# Nanobody substitutions against a DUF35 protein

The nanobody covers a surface built from a short helix, several strands and neighbouring loops, where hydrophobic side chains lie beside charged ones. This surface belongs to a DUF35 domain-containing protein from Candidatus Marsarchaeota, shown here as what may be a single domain.

Target sequence: MDSQFHSQLKTKKSFLEGLKRGEILFSQCEKCSQKYLPPREICKVCGSKSLALKPVDLSHAKVVACTFIQVPPERYSNEEGYGIAVVEFKDNLRLLGRLNTALKDPIKIVGLNVKVVVEKSKPDFWFEL

Starting nanobody: QVQLQESGGGLVQAGGSLRLTCALSERDFSIKLLGWFRQPPGKEREFVASLIPIVGLTHYTDSVKGRFTISRDNAENTLYLQMNSLKTEDTAVYYCAASTLLLGDEPEWWDYWGQGTQVTVSS

Here is the predicted structure of the unmutated complex.
Amino acid sequence: MDSQFHSQLKTKKSFLEGLKRGEILFSQCEKCSQKYLPPREICKVCGSKSLALKPVDLSHAKVVACTFIQVPPERYSNEEGYGIAVVEFKDNLRLLGRLNTALKDPIKIVGLNVKVVVEKSKPDFWFEL
Amino acid sequence: QVQLQESGGGLVQAGGSLRLTCALSERDFSIKLLGWFRQPPGKEREFVASLIPIVGLTHYTDSVKGRFTISRDNAENTLYLQMNSLKTEDTAVYYCAASTLLLGDEPEWWDYWGQGTQVTVSS
Repeated sequence: MDSQFHSQLKTKKSFLEGLKRGEILFSQCEKCSQKYLPPREICKVCGSKSLALKPVDLSHAKVVACTFIQVPPERYSNEEGYGIAVVEFKDNLRLLGRLNTALKDPIKIVGLNVKVVVEKSKPDFWFEL
Repeated sequence: QVQLQESGGGLVQAGGSLRLTCALSERDFSIKLLGWFRQPPGKEREFVASLIPIVGLTHYTDSVKGRFTISRDNAENTLYLQMNSLKTEDTAVYYCAASTLLLGDEPEWWDYWGQGTQVTVSS
């Protein structure tokens, strides 16, 4: 019981600490080299619990999918109808996150480079065109 | 801090239906995921379904696809799980959950949890 729940918090805690440093962390299995974004504590391929946390190279970020389905109750007015994107980094690492852009046409957006914004104080992240 | 409260659990016969409700105590726009988990007897808590409120996208574990539907009532600040064609294997304590990150279906990524509601499916 206790070790299971403490294990749950360890990876998330490290990931959030990374965001406070301006980093997005992935994990890589030390036995089979499989990479995970978001990070995992246990390798899905070989079952190893030995995984290293490493920063993603944020300078190579490209949109591979996005959507702009708005469900606007009035209380979301300050969110300006943001989208959701899947962004691909080096080594085929992918991450889902909010996409902030005035352009809301997925056909024109897929394939474009994005800026990864890391908000250290909250912490949080999102993508901007 | 948002609080989550489940209701609607109970005893139901196999093949039957049940709707779980999760009331959120306040609107918290930092919440990016809403979802349901369950803990079968003697087993670990497992993912059931999630919903991304801002765009309405849903995701389901394979064993419930086509039978369960997650939905949200924007006006009532309420999350639902409609469970149809129930099987004895669906017997579990069901938990409503919320996360401030759009990250994964593993329990460790979720920030807020309800107390759970028991669902028992009899043969």

None of these binders has been made or tested, so every structure and binding effect is a prediction. Numbering is sequential along each chain, with no antibody scheme. All substitutions are in the binder, and each mutant is compared with the parent, the best design so far.

## 1. p.Glu108Asp

In CDR3, Glu108 rests against target Gln8. True or false: shortening it to aspartate weakens binding.

Prediction: False; binding barely shifts, and the parent stays. The pose moves and Asp108 rests on target Leu9, apparently an even trade.

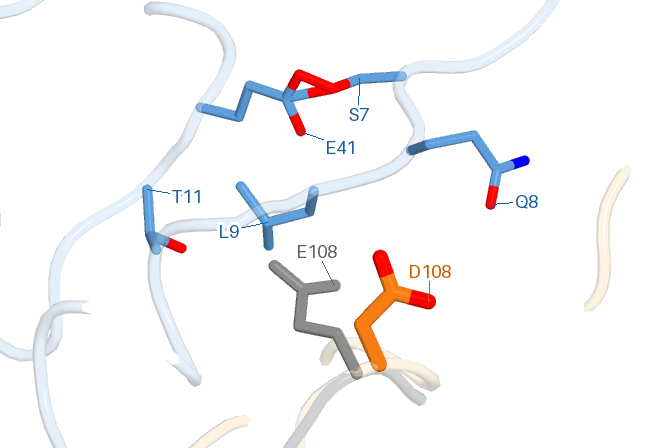
p.Glu108Asp near target Gln8 and Leu9, with the old side chain gray, the new one orange and target residues blue. Dashes in these pictures mark polar contacts in a single prediction; only those that persist from model to model count as bonds in the text.

## 2. p.Leu101Lys, p.Leu102Phe, p.Leu103Ile and p.Glu108Asp

These CDR3 residues meet the target as follows: Leu101 grazes Lys12 and Leu16, Leu102 lies on Gly97, Leu103 on Phe15 and Pro38, and Glu108 on Gln8. Would the mutant bind better or worse than the parent?

Prediction: Worse, so the parent stays. In a shifted pose, Lys101 grazes target Pro123, Phe102 meets Ile84 and Leu96, and Ile103 keeps leucine's partners. Asp108 hydrogen-bonds to the backbone of target Lys12 but sits near the like-charged Glu41. This mutant alone cannot show which substitution is responsible.

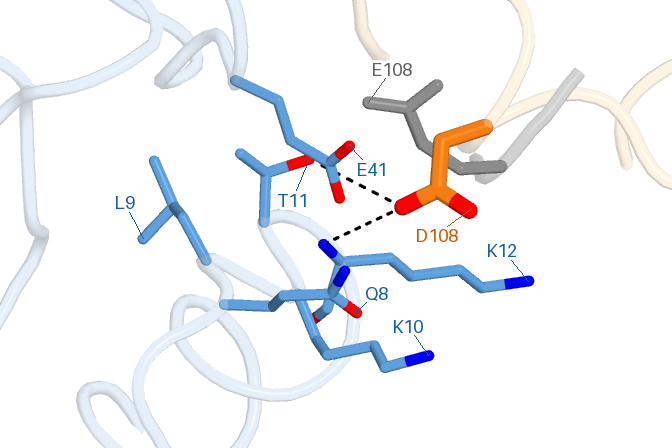
p.Glu108Asp near target Lys12 and Glu41.

## 3. p.Ile54Ser

Ile54 in CDR2 packs against target Tyr82 and Ile84. Claim: a serine mutant and the parent bind about equally. True or false?

Prediction: True, and the parent stays. The small, polar serine only brushes those residues, which suggests that this packing contributes little.

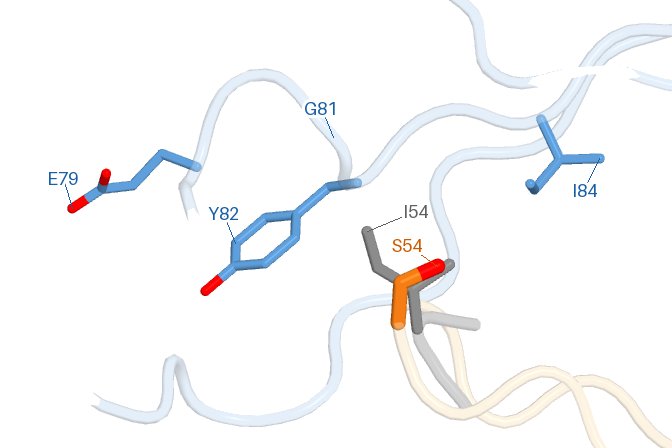
p.Ile54Ser beside target Tyr82 and Ile84.

## 4. p.Pro107Thr

Pro107 in CDR3 only skims target Gln8. Is a colleague right to think that threonine here binds more poorly?

Prediction: No, binding is comparable, and the parent stays. Thr107 makes no lasting target contact, but proline probably had little to lose.

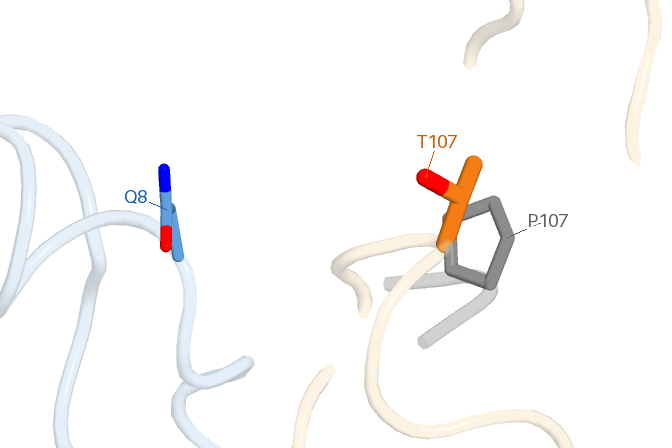
p.Pro107Thr with target Gln8.

## 5. p.Val55Met, p.Pro107Leu, p.Glu108Ser and p.Trp109Asp

Val55 in CDR2 sits on target Ile69 and Ile84, Pro107 and Glu108 lie by target Gln8, and Trp109 in CDR3 covers target Lys12, Phe15, Pro38 and Pro39. True or false: this mutant is a weaker binder.

Prediction: True, far weaker, and it is dropped. No reliable pose emerges, so its contacts are unknown. Trading a broad aromatic ring for a small acid at 109 is a plausible cause, though that substitution is not isolated.

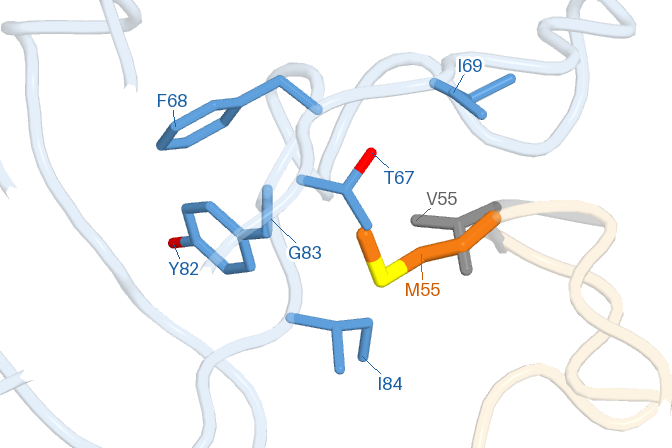
p.Val55Met, overlaid on the parent's pose, near target Ile69 and Ile84.

## 6. p.Leu101Lys

Leu101 lightly touches target Lys12 and Leu16. Would lysine here, on its own, bind better or worse?

Prediction: Worse, so leucine stays. Lys101 hydrogen-bonds to the backbone of target Pro123, but that may not repay the cost of placing a positive charge near target Lys12 and Leu16. This substitution could also account for some of mutant 2's loss.

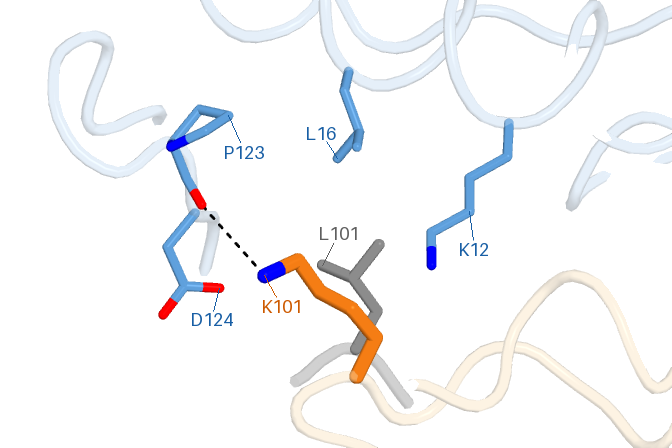
p.Leu101Lys among target Lys12, Leu16 and Pro123.

## 7. p.Glu108Ser

Glu108 still leans on target Gln8. Claim: serine here binds about as well as the parent. True or false?

Prediction: True, and the parent stays. Ser108 merely brushes target Gln8, Leu9 and Lys12. In this parent, neither length nor charge at 108 seems to matter much.

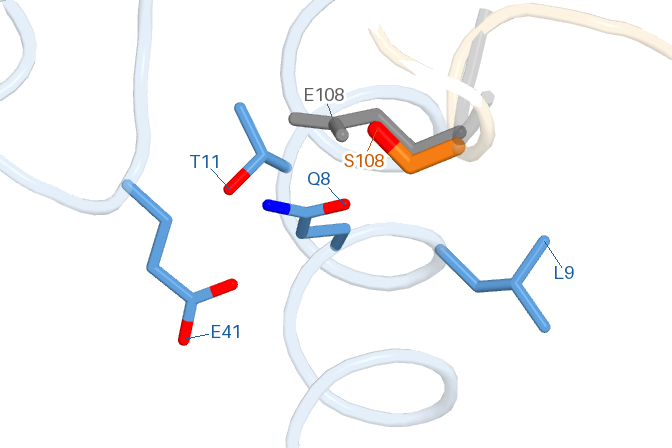
p.Glu108Ser near target Gln8 and Leu9.

## 8. p.Lys32Arg

Lys32 in CDR1 lies against target Arg98, which is also positive. A colleague expects arginine here to bind more poorly. Do you agree?

Prediction: No, it binds more strongly and becomes the parent. Arg32 remains against target Arg98 and adds a salt bridge to target Asp124. Its longer reach and broad guanidinium group probably make that pairing easier.

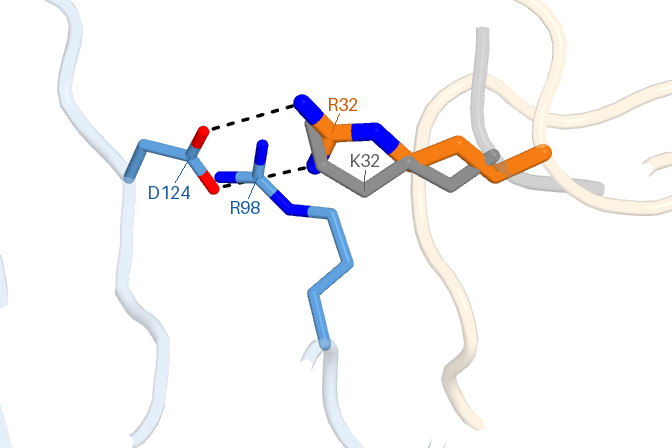
p.Lys32Arg with target Arg98 and Asp124.

## 9. p.Leu103Phe

In this parent, Leu103 nestles against target Phe15, Pro38 and Phe125. True or false: phenylalanine here weakens binding.

Prediction: False; binding strengthens, and the mutant becomes the parent. Phe103 keeps those partners and reaches target Leu95, probably filling the hydrophobic pocket more completely. Nearby, binder Asp105 gains a salt bridge to target Arg40, and binder Glu108 a hydrogen bond to the backbone of target Thr11.

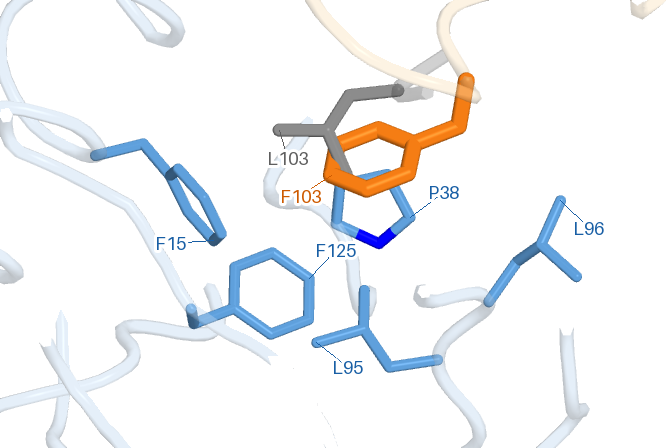
p.Leu103Phe among target Phe15, Pro38, Leu95 and Phe125.

## 10. p.Glu106Phe

Glu106 in CDR3 lies along target Arg40 and forms a salt bridge with it. Would phenylalanine bind better or worse?

Prediction: Far worse, so glutamate stays. Phe106 still touches target Arg40 but cannot pair with its charge. The pose shifts, and binder Asp105 loses its own bridge to that arginine. Packing alone seems a poor replacement for charge here.

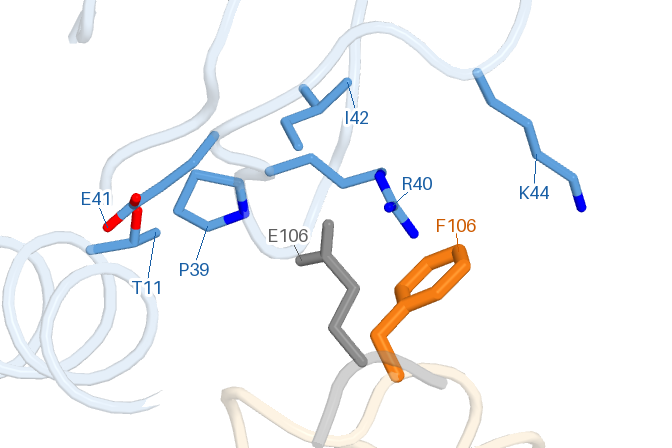
p.Glu106Phe beside target Arg40.

## 11. p.Phe29Glu, p.Val55Ile, p.Glu108Asp and p.Trp109Tyr

Phe29 in CDR1 touches target Arg75, and Val55 touches target Thr67, Ile69 and Ile84. Glu108 hydrogen-bonds to target Thr11 and Lys12, close to the like-charged Glu41. Trp109 covers target Thr11, Lys12, Phe15, Pro38 and Pro39. Claim: mutant and parent bind about equally. True or false?

Prediction: False; the mutant binds better and becomes the parent, with all four substitutions. Glu29 has no stable contact, while Ile55 retains target Ile69 and Ile84. Asp108 keeps the hydrogen bonds without crowding target Glu41. Tyr109 gives up target Phe15 but hydrogen-bonds to the Pro39 backbone. Binder Thr100 and Glu106 also gain hydrogen bonds, to target Lys12 and the Ile42 backbone respectively. A better-seated CDR3 may explain the gain, but no single substitution can be credited.

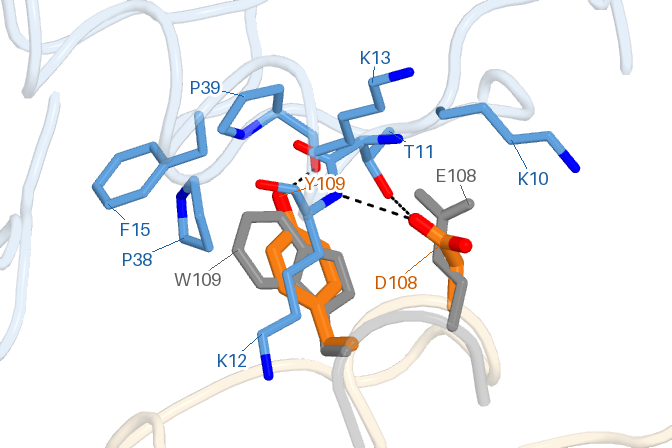
p.Trp109Tyr and p.Glu108Asp near target Thr11, Lys12, Pro38 and Pro39.

## 12. p.Asp108Gln

Asp108 hydrogen-bonds to target Thr11 and to the backbone of both Thr11 and Lys12. Is a colleague right that glutamine here binds more poorly?

Prediction: Yes, far more poorly, so aspartate stays. Gln108 makes only glancing contacts, and binder Thr100 and Glu106 each lose a hydrogen bond. A short acid probably suits the backbone at the start of this target helix. Position 108 seemed tolerant in mutants 1 and 7, but their parent lacked these bonds.

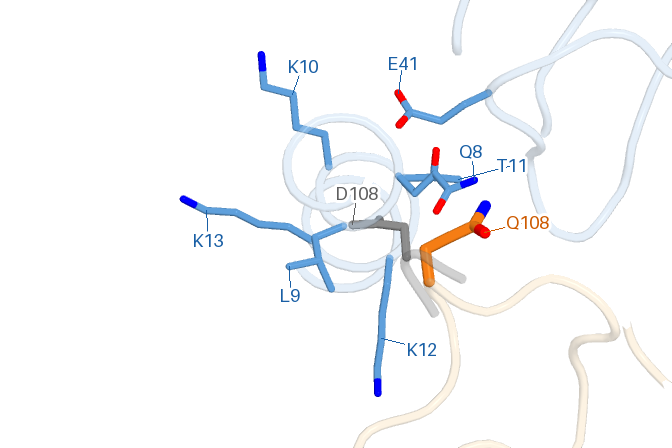
p.Asp108Gln near target Thr11 and Lys12.

## 13. p.Leu102Val

Leu102 rests on target Ile84 and Gly97. True or false: valine here weakens binding.

Prediction: True, so leucine stays. Val102 touches target Leu96 instead. The shorter, β-branched side chain probably cannot reach across the same patch.

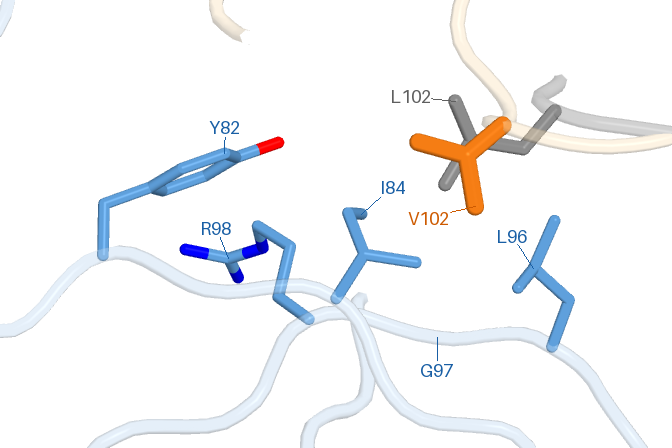
p.Leu102Val near target Ile84, Leu96 and Gly97.

## 14. p.Arg32Lys, p.Leu101Phe, p.Asp108Glu and p.Tyr109Trp

Arg32 pairs with target Asp124, and Leu101 leans on target Lys12. Asp108 hydrogen-bonds to target Thr11 and Lys12, and Tyr109 packs there and on Pro38 and Pro39, bonding to the latter's backbone. Would the mutant bind better or worse?

Prediction: Worse, so the parent stays. Lys32 keeps the salt bridge, and Phe101 reaches target Phe15, Leu16, Leu19 and Phe125. However, the pose shifts, Glu108 sits near target Glu41, Trp109 lacks the backbone bond, and binder Asp105 loses its bridges to target Arg40 and Lys44. The polar losses may outweigh the added packing, though individual effects cannot be separated.

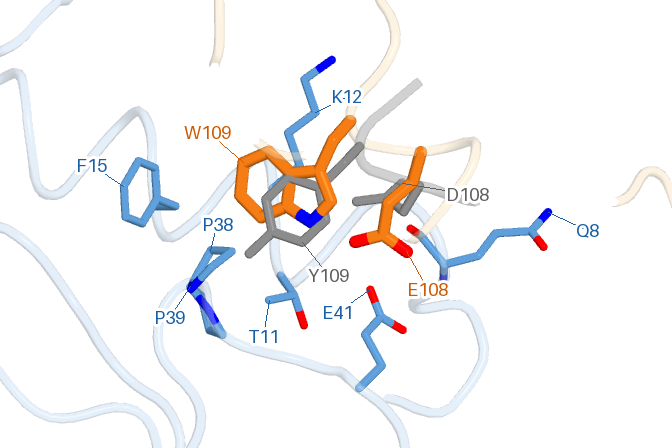
p.Tyr109Trp and p.Asp108Glu near target Lys12, Pro39 and Glu41.

## 15. p.Asp105Glu

Asp105 in CDR3 forms salt bridges with target Arg40 and Lys44. Claim: glutamate here binds about equally. True or false?

Prediction: False; it binds worse, and the parent stays. Glu105 holds no steady contact, and binder Glu106 loses its bond to the backbone of target Ile42. The extra methylene probably misplaces the charge.

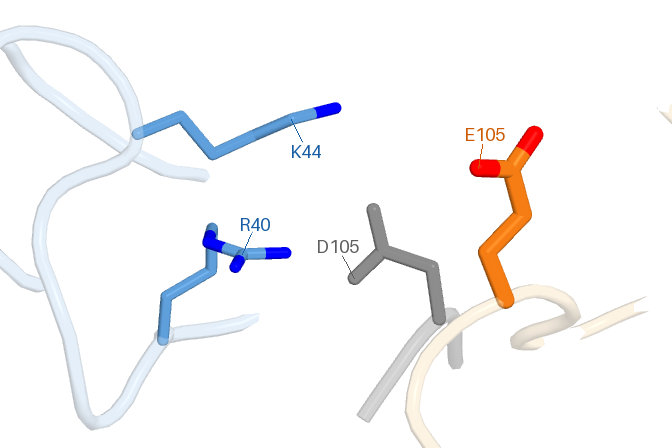
p.Asp105Glu with target Arg40 and Lys44.

## What the predictions favor

The best design is mutant 11, which carries p.Phe29Glu, p.Lys32Arg, p.Val55Ile, p.Leu103Phe, p.Glu108Asp and p.Trp109Tyr. It has a confidently modelled interface and is predicted to bind far better than the starting nanobody.

Final nanobody: QVQLQESGGGLVQAGGSLRLTCALSERDESIRLLGWFRQPPGKEREFVASLIPIIGLTHYTDSVKGRFTISRDNAENTLYLQMNSLKTEDTAVYYCAASTLLFGDEPDYWDYWGQGTQVTVSS

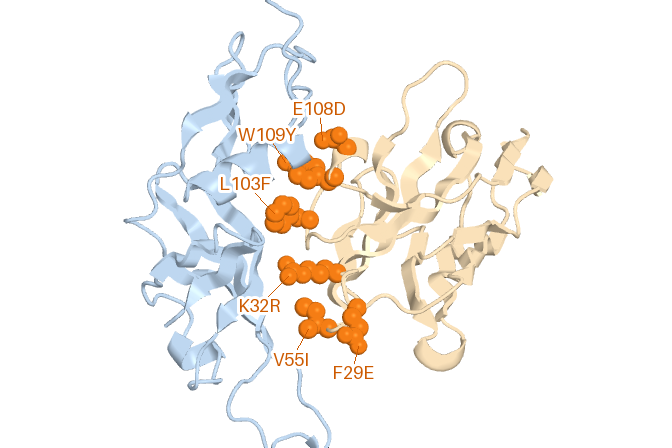
The final complex, with the target pale blue, the binder pale orange and side chains that differ from the start as orange spheres.

CDR3 carries most of the modelled interface. The predictions favor phenylalanine at binder position 103, in the pocket of target Phe15, Pro38, Leu95 and Phe125, and leucine at 102, over target Ile84 and Gly97. They also favor well-placed acids: binder Asp105 and Glu106 against the target's Arg40–Lys44 loop, and binder Asp108 at target Thr11 and Lys12. In CDR1, arginine at 32 suits target Asp124. Binder Tyr109 over the target's prolines and Ile55 against its isoleucines belong to the best combination, though neither is assessed alone.

Binder positions 54 and 107 appear tolerant in the starting design. The predictions argue against lysine at 101, valine at 102, a longer acid at 105, phenylalanine at 106 and, once its hydrogen bonds are in place, glutamine at 108.